The target is a bacterial protein containing a DUF1643 domain, and the sequence used here may cover only one domain of it.

Target sequence: MALISECENYRYWLERSWEQEGSKEEELLFVLLNPSTADDKTDDPTIRKLRGFTSRWGYRKFKVVNLYALRSSKPDVLKADHSPVGAENDYWLKRLLGEHRTIVCAWGNHADKRRVQYFRGLADELGVSLLCLGKTKQGQPRHPLYLPYDQKLETYV

The binder is an 86-residue minibinder with this starting sequence: MKKKNISKEEARQIGRKLLKEFDKVVKEDQGDKSAADHTEEEFLEFMKAQLDSAKYPGLSEKQDKLVEKEGLKLFREFKKKYGRNQ

Backbone model:
Amino acid sequence: MALISECENYRYWLERSWEQEGSKEEELLFVLLNPSTADDKTDDPTIRKLRGFTSRWGYRKFKVVNLYALRSSKPDVLKADHSPVGAENDYWLKRLLGEHRTIVCAWGNHADKRRVQYFRGLADELGVSLLCLGKTKQGQPRHPLYLPYDQKLETYV
Amino acid sequence: MKKKNISKEEARQIGRKLLKEFDKVVKEDQGDKSAADHTEEEFLEFMKAQLDSAKYPGLSEKQDKLVEKEGLKLFREFKKKYGRNQ
């Protein structure tokens, strides 16, 4: 299931769940850069990778939020709007950060520094810890696509 | 030439390790596929992502490109030896 704006240009979150015997019922939260092509029924390679990590860690549920809600499949809207965050994205970021115990950041190197600082400020205000799957040379949380499934979670902050 | 620079052979050794890692990731993700079932562009993007890891802090941009170049040569050899005709 996904929450997509009325204009269809923004995806505020996406969720996946499946049946898995012996799995934990906790939902994981992943924080990525921006949505790609995945929707209610269609997974892209990133979402498939997140499913792989989540399943191997013994969970059966995850949700994805993004620093920017603007969908990359509509570049003309990107230029015309000049508003990649999306009007409701900060509301959903704050709400979902408060509702999840395990938060995995994975937005890579392409986020604006002020946007990263804003997000980290939300997490600090809420008293939540942020994890990642390793860091880039720039100190940013690595994108999951090219990571092996035995990659360890570590503290991002 | 001084030994403080990364040599072509040292870059090739790193490229070989990256190719083995790429093959591992592909097999984990795709079960019945191997690195030989992928394109040079896909392997190049993989190498760029790994070299950008904080675990490779000692390489310059020039040295990263040498690793990528030698890695692509190894990938072509690997595809020639183990690849299916595409």
């Amino acid at each position: 299931m996904a929450l997509i704006s009325e204009c269809e240009n923004y995806r505020y979150w996406l969720e996946r769940s499946w049946e898995q015997e012996g799995s934990k019922e906790e939902e994981l939260l992943f924080v990525l850069l921006n949505p790609s092509t995945a929707d209610d029924k269609t997974d892209d390679p990133t979402i498939r990778k997140l499913r792989g990590f989540t399943s191997r860690w013994g969970y059966r549920k995850f949700k994805v939020v993004n620093l920017y809600a603007l969908r990359s499949s509509k570049p003309d809207v990107l230029k015309a709007d000049h508003s990649p965050v999306g009007a409701e994205n900060d509301y959903w970021l704050k709400r979902l950060l408060g509702e999840h115990r395990t938060i995995v950041c994975a937005w890579g190197n392409h986020a604006d520094k002020r946007r990263v600082q804003y997000f980290r400020g939300l997490a600090d205000e809420l008293g939540v810890s942020l994890l990642c799957l390793g860091k880039t040379k720039q100190g940013q949380p690595r994108h999951p696509l090219y990571l092996p499934y035995d990659q360890k979670l570590e503290t991002y902050v | 030439m001084k030994k403080k620079n990364i040599s072509k052979e040292e870059a090739r050794q790193i490229g070989r390790k990256l190719l083995k890692e790429f093959d591992k990731v592909v097999k984990e993700d795709q079960g019945d596929k191997s690195a030989a079932d992928h394109t040079e562009e896909e392997f190049l993007e993989f190498m760029k992502a790994q070299l950008d890891s904080a675990k490779y802090p000692g390489l310059s941009e020039k040295q990263d490109k040498l690793v990528e170049k030698e890695g692509l040569k190894l990938f072509r050899e690997f595809k020639k030896k183990y690849g299916r005709n595409q």

The site on the target consists mostly of loops. It includes Asn109, the stretch from Lys135 to Lys137, Arg142, His143 and the run from Leu145 to Asp150, along with Lys49 on a helix. All complexes of target and binder described here are models, so both the structures and the binding outcomes are computed rather than measured.

Each variant is made from the parent sequence, meaning the best design so far, and is compared with it. Mutations are always in the binder.

## Variant 1: Asp52 to Asn

All told, the Asp52 to Asn variant is predicted to bind the target more weakly. Asp52, on the binder's second helix, hydrogen-bonds to target Asn109, rests against target Thr136 and shares a backbone hydrogen bond with target Lys137. Asn keeps the backbone bond and finds a new hydrogen bond to target Gln138, but loses Asn109 and Thr136. The two side chains are nearly the same shape, which suggests that the charged carboxylate suits this spot better than a neutral amide. The parent keeps Asp52.

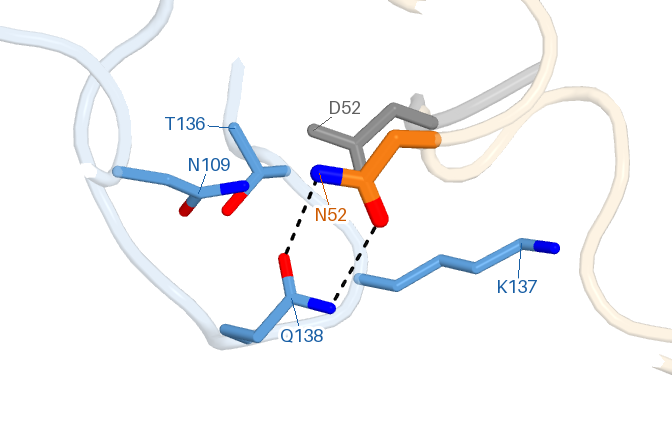
Asp52 to Asn, with the old side chain in gray, the new one in orange, and target Asn109, Thr136, Lys137 and Gln138 in blue. Throughout, dashed lines are the polar contacts of just the one model drawn; the text counts only contacts that most of the models share.

## Variant 2: Glu28 to Arg

With Glu28 changed to Arg, the predicted affinity of the binder for the target falls sharply. Glu28, on the first helix, lies against target Tyr149 and hydrogen-bonds to its backbone. The Arg variant cannot be placed on the target with confidence, so its contacts are unknown. Arg is longer and its side chain donates hydrogen bonds rather than accepting them, so it may be unable to reproduce that backbone bond. The mutation is discarded.

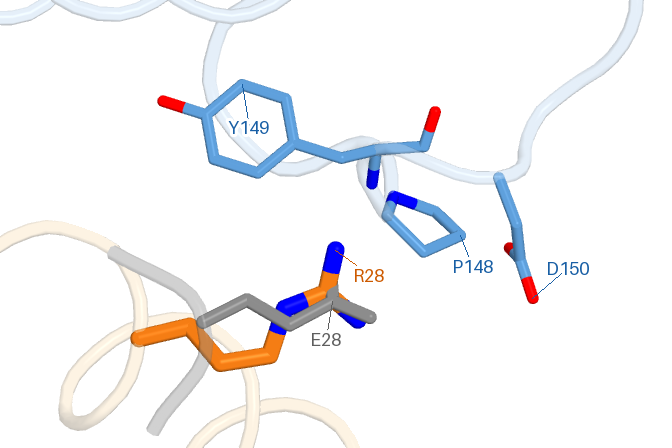
Glu28 to Arg, shown with target Pro148, Tyr149 and Asp150.

## Variant 3: Glu21 to Leu

Glu21 to Leu is predicted to be favorable for binding. Glu21, also on the first helix, has no lasting contact with the target, whereas Leu packs against target Pro148. The proline ring offers a nonpolar surface that binder Val25 already touches, and Leu probably extends this small hydrophobic patch. The variant becomes the parent sequence.

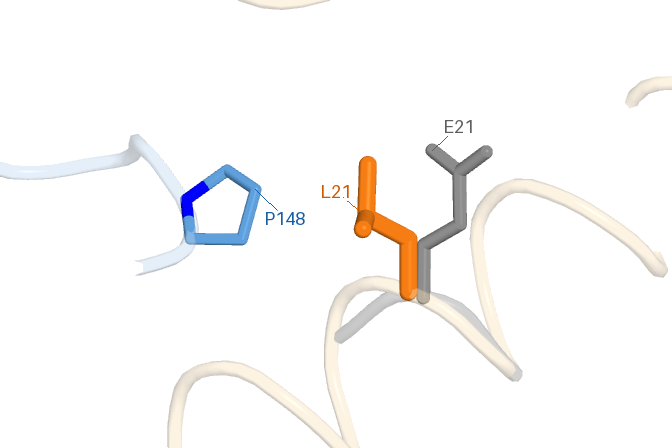
Glu21 to Leu, shown with target Pro148.

## Variant 4: Glu28 to Leu

All told, the Glu28 to Leu variant is expected to bind much more weakly. Leu has no polar group to replace the hydrogen bond from Glu28 to the backbone of target Tyr149, and it does not keep the packing on that residue either. Next door, binder Asp29 stops packing against target Lys49. A hydrogen bond seems to be what holds position 28 against the target, and a hydrophobic side chain is no substitute. Glu28 stays.

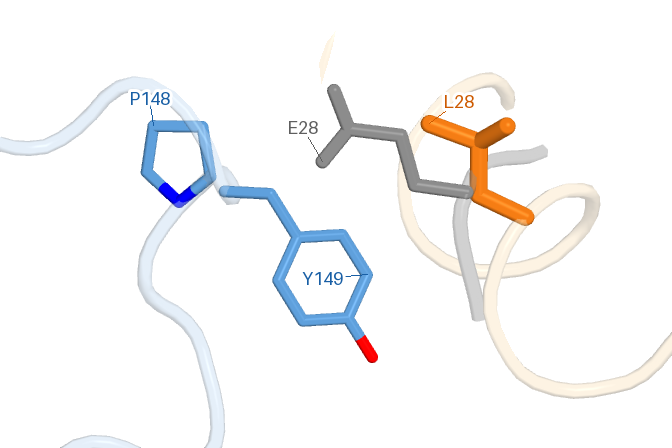
Glu28 to Leu, shown with target Pro148 and Tyr149.

## Variant 5: Leu51 to Trp

With Trp in place of Leu51, the computed affinity drops steeply. Leu51, on the second helix, hydrogen-bonds to target Lys137 through its backbone, and the variant yields no reliable model of the complex. Trp has the same backbone groups, so the contact alone does not explain the result. The bulky indole may disturb the binder's own packing and shift that backbone. Leu51 is retained.

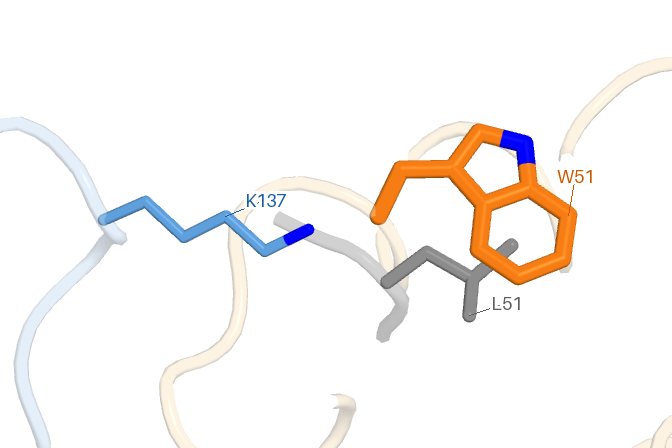
Leu51 to Trp, shown with target Lys137.

## Variant 6: Leu59 to Lys

Leu59 to Lys is predicted to be strongly unfavorable for binding. Leu59 sits in the loop between the second and third helices, and its backbone also hydrogen-bonds to target Lys137. With Lys here, the binder's position on the target becomes uncertain. A positive charge near Lys137 could repel it, or the loop may need a hydrophobic side chain to hold its shape. The parent is unchanged.

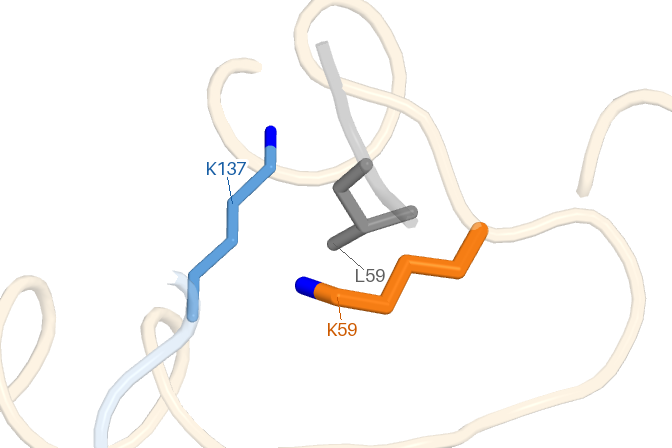
Leu59 to Lys, shown with target Lys137.

## Variant 7: Lys24 to Arg

All told, the Lys24 to Arg variant is modeled to bind about as well as the parent. Lys24, on the first helix, forms a salt bridge with target Asp150, and Arg forms the same bridge. Either long, positively charged side chain appears to serve. With no clear gain, the parent keeps Lys24.

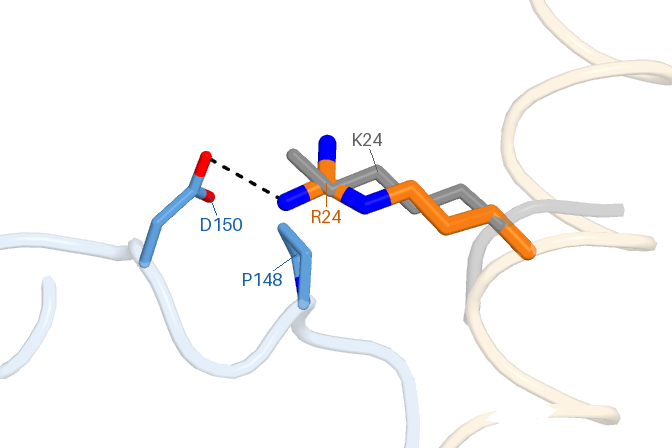
Lys24 to Arg, shown with target Pro148 and Asp150.

## Variant 8: Ala49 to Phe

With binder Ala49 changed to Phe, the predicted affinity rises. The methyl group of Ala, on the second helix, touches only target Tyr146. The Phe ring keeps that contact and also reaches target Arg142, His143 and Leu147, apparently filling space that Ala leaves empty. A flat aromatic ring is well suited to lying against other rings and the flat end of an arginine. Although binder Asp52 loses its backbone-to-backbone hydrogen bond with target Lys137, the variant becomes the parent sequence.

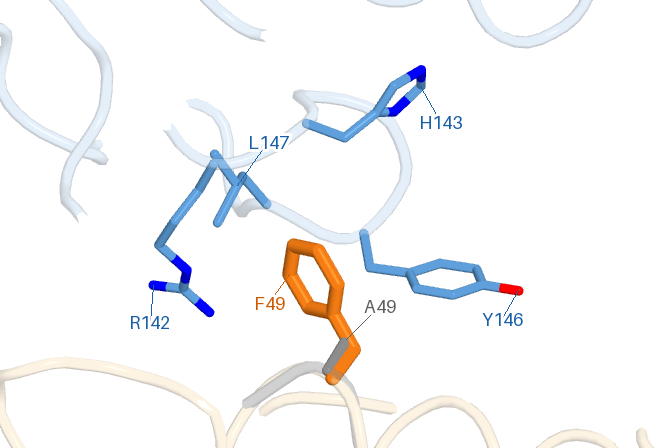
Binder Ala49 to Phe, shown with target Arg142, His143, Tyr146 and Leu147.

## Variant 9: Phe49 to Gln

Phe49 to Gln is computed to be unfavorable for binding. Gln still packs on target Tyr146, but gives up target Arg142, His143 and Leu147. The backbone bond between binder Asp52 and target Lys137 returns, yet evidently does not make up the difference. A flexible polar side chain seems to cover this surface less well than a ring, and Phe49 stays.

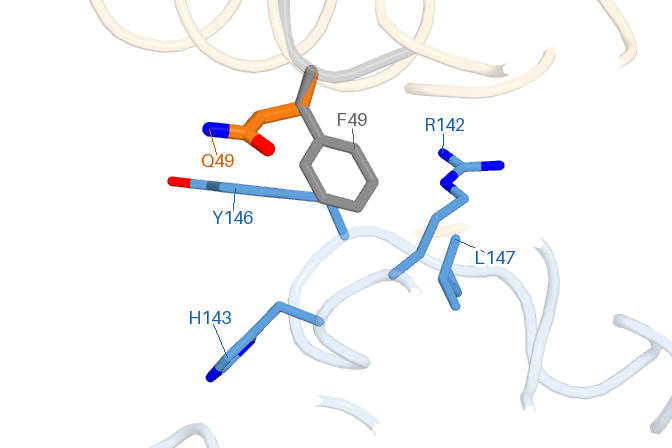
Binder Phe49 to Gln, shown with target Arg142, His143, Tyr146 and Leu147.

## Variant 10: Asp29 to Pro

All told, the Asp29 to Pro variant is predicted to bind more weakly. Asp29, on the first helix, packs against target Lys49 and forms a salt bridge with it, while Pro makes no persistent target contact. Binder Glu28 takes up a salt bridge to that lysine and gains packing on target Pro148, but the compensation appears incomplete. Proline also lacks the backbone NH used in helical hydrogen bonds, so distortion of the helix may add to the cost. Asp29 is retained.

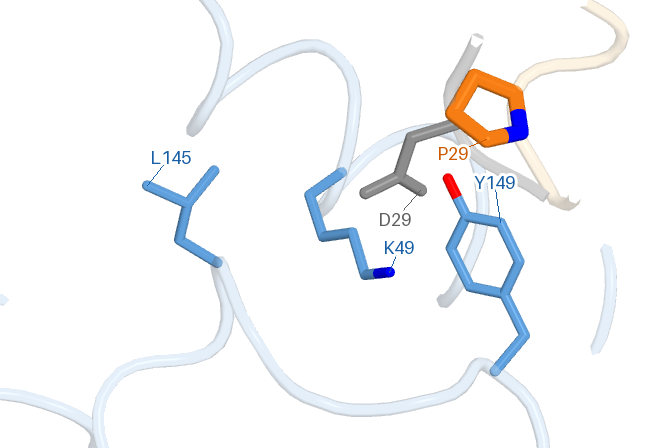
Asp29 to Pro, shown with target Lys49, Leu145 and Tyr149.

## Variant 11: Glu28 to Gln and Pro57 to Glu

With Glu28 changed to Gln and Pro57 to Glu, the modeled affinity rises. Gln28 preserves both the packing on target Tyr149 and the hydrogen bond to its backbone, so these contacts do not require a negative charge. In the binder's loop, Pro57 has no regular contact with the target, and Glu57 only grazes target Lys137, though their opposite charges may attract.

Nearby contacts shift too. Binder Asp52 regains its backbone-to-backbone bond with target Lys137 while losing a side-chain bond to that backbone. Binder Ser53 now packs on target Arg142, and binder Ala54 on target Lys135. Neither mutation is tested alone, so the gain cannot be assigned to either one. Both enter the parent sequence.

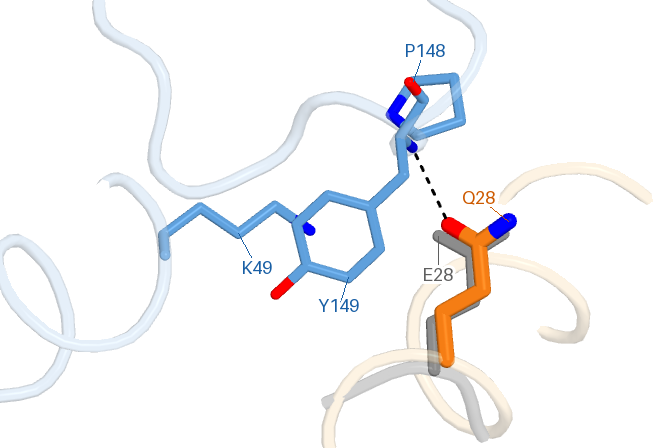
Glu28 to Gln, shown with target Lys49, Pro148 and Tyr149.

## Variant 12: Val25 to Ile and Gln28 to Ile

Together, Val25 to Ile and Gln28 to Ile are predicted to be highly unfavorable for binding. In the parent, Val25 rests on target Pro148 and Gln28 bonds to the backbone of target Tyr149, but the variant has no dependable binding geometry. Ile28 cannot form a side-chain hydrogen bond, echoing the result with Leu there, and the larger Ile25 may crowd the proline. Their effects cannot be separated, and neither is kept.

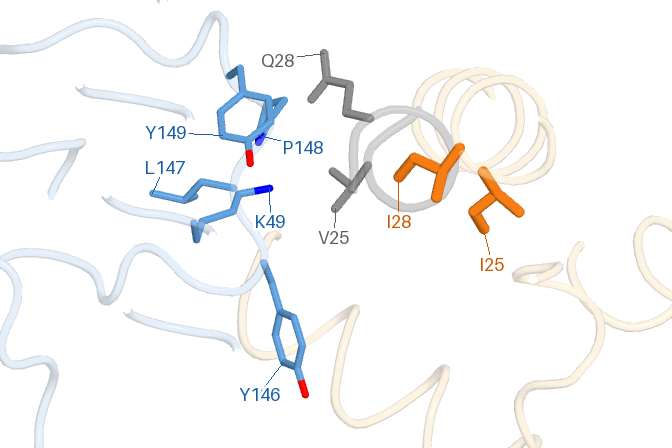
Val25 to Ile and Gln28 to Ile, with the variant laid onto the parent's pose beside target Lys49, Tyr146, Leu147, Pro148 and Tyr149.

## Variant 13: Leu59 to Tyr

All told, the Leu59 to Tyr variant is expected to bind much as the parent does. The backbone hydrogen bond to target Lys137 survives, although binder Ser53 no longer packs on target Arg142. Since Tyr is tolerated where Lys is not, this position seems to accept different shapes provided the side chain is uncharged and largely hydrophobic. The parent keeps Leu59.

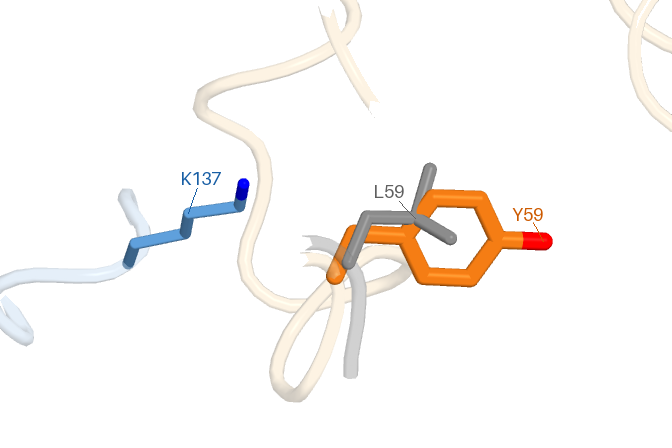
Leu59 to Tyr, shown with target Lys137.

## Variant 14: Val25 to Leu

With Leu in place of Val25, the predicted affinity falls sharply. Val touches only target Pro148, while Leu also reaches target Tyr146 and Leu147. Its neighbors on the first helix lose contacts, however: Lys24 stops packing on target Pro148, Gln28 loses its bond to the backbone of target Tyr149, and Asp29 stops packing on target Lys49. The longer side chain probably props the helix away from the target, so extra contact at one position costs contact along the helix. Val25 stays.

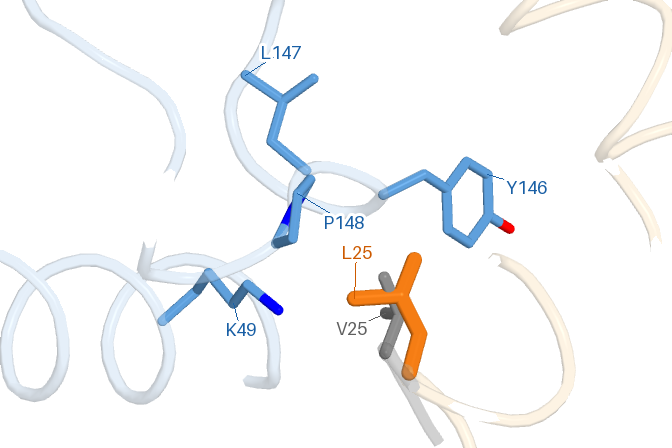
Val25 to Leu, shown with target Lys49, Tyr146, Leu147 and Pro148.

## Variant 15: Phe49 to Leu

Phe49 to Leu is modeled as unfavorable for binding. Like Ala and Gln at this binder position, Leu packs only on target Tyr146 and misses target Arg142, His143 and Leu147. Hydrophobicity alone thus seems insufficient, and the reach and flat shape of the ring are the likely advantage. Phe49 is retained.

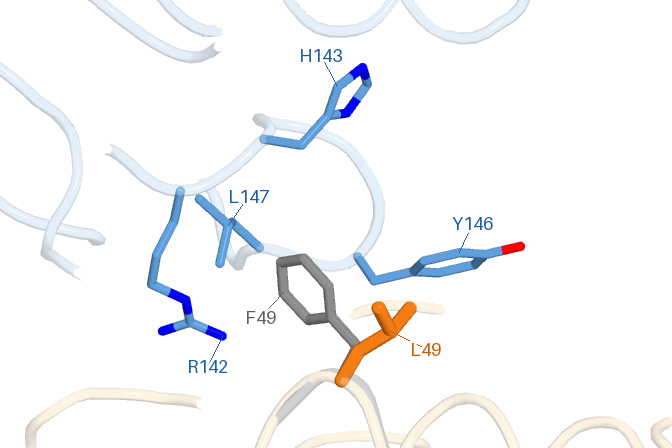
Binder Phe49 to Leu, shown with target Arg142, His143, Tyr146 and Leu147.

## The resulting design

The best design overall is variant 11, which carries Glu21 to Leu, Glu28 to Gln, Ala49 to Phe and Pro57 to Glu. It is predicted to bind far more strongly than the starting design, and its interface is modeled with confidence.

Final sequence: MKKKNISKEEARQIGRKLLKLFDKVVKQDQGDKSAADHTEEEFLEFMKFQLDSAKYEGLSEKQDKLVEKEGLKLFREFKKKYGRNQ

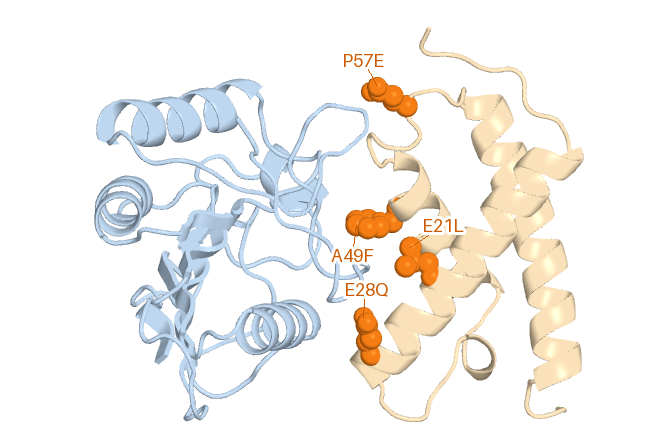
The whole final complex, with the target in pale blue, the binder in pale orange and the side chains that differ from the start as orange spheres.

## What the target asks of a binder

Along the binder's first helix, the predictions favor nonpolar packing on target Pro148, from Leu21 and a compact Val25, with polar contacts on either side. Position 24 can be Lys or Arg to pair with target Asp150. Position 28 suits Gln or Glu, which can bond to the backbone of target Tyr149, and Asp29 supplies a negative charge for target Lys49.

On the second helix, they favor Phe49 against target Arg142, His143, Tyr146 and Leu147, and Asp52 beside target Asn109 and Thr136. Binder Glu45, Phe46 and Gln50 also contact target Tyr146, though they are never varied. Target Lys137 is held by the backbones of binder residues 51, 52, 56 and 59 and by a salt bridge from binder Asp64. Here the models support Leu at 51 and Leu or Tyr at 59, while Glu57 is supported only in combination with Gln28.

The predictions disfavor a longer side chain at binder position 25, Arg or an aliphatic residue at 28, Pro at 29, Ala, Gln or Leu at 49, Trp at 51, Asn at 52 and Lys at 59. Added bulk is favored where it appears to fill open space, and is best avoided where it displaces neighboring contacts.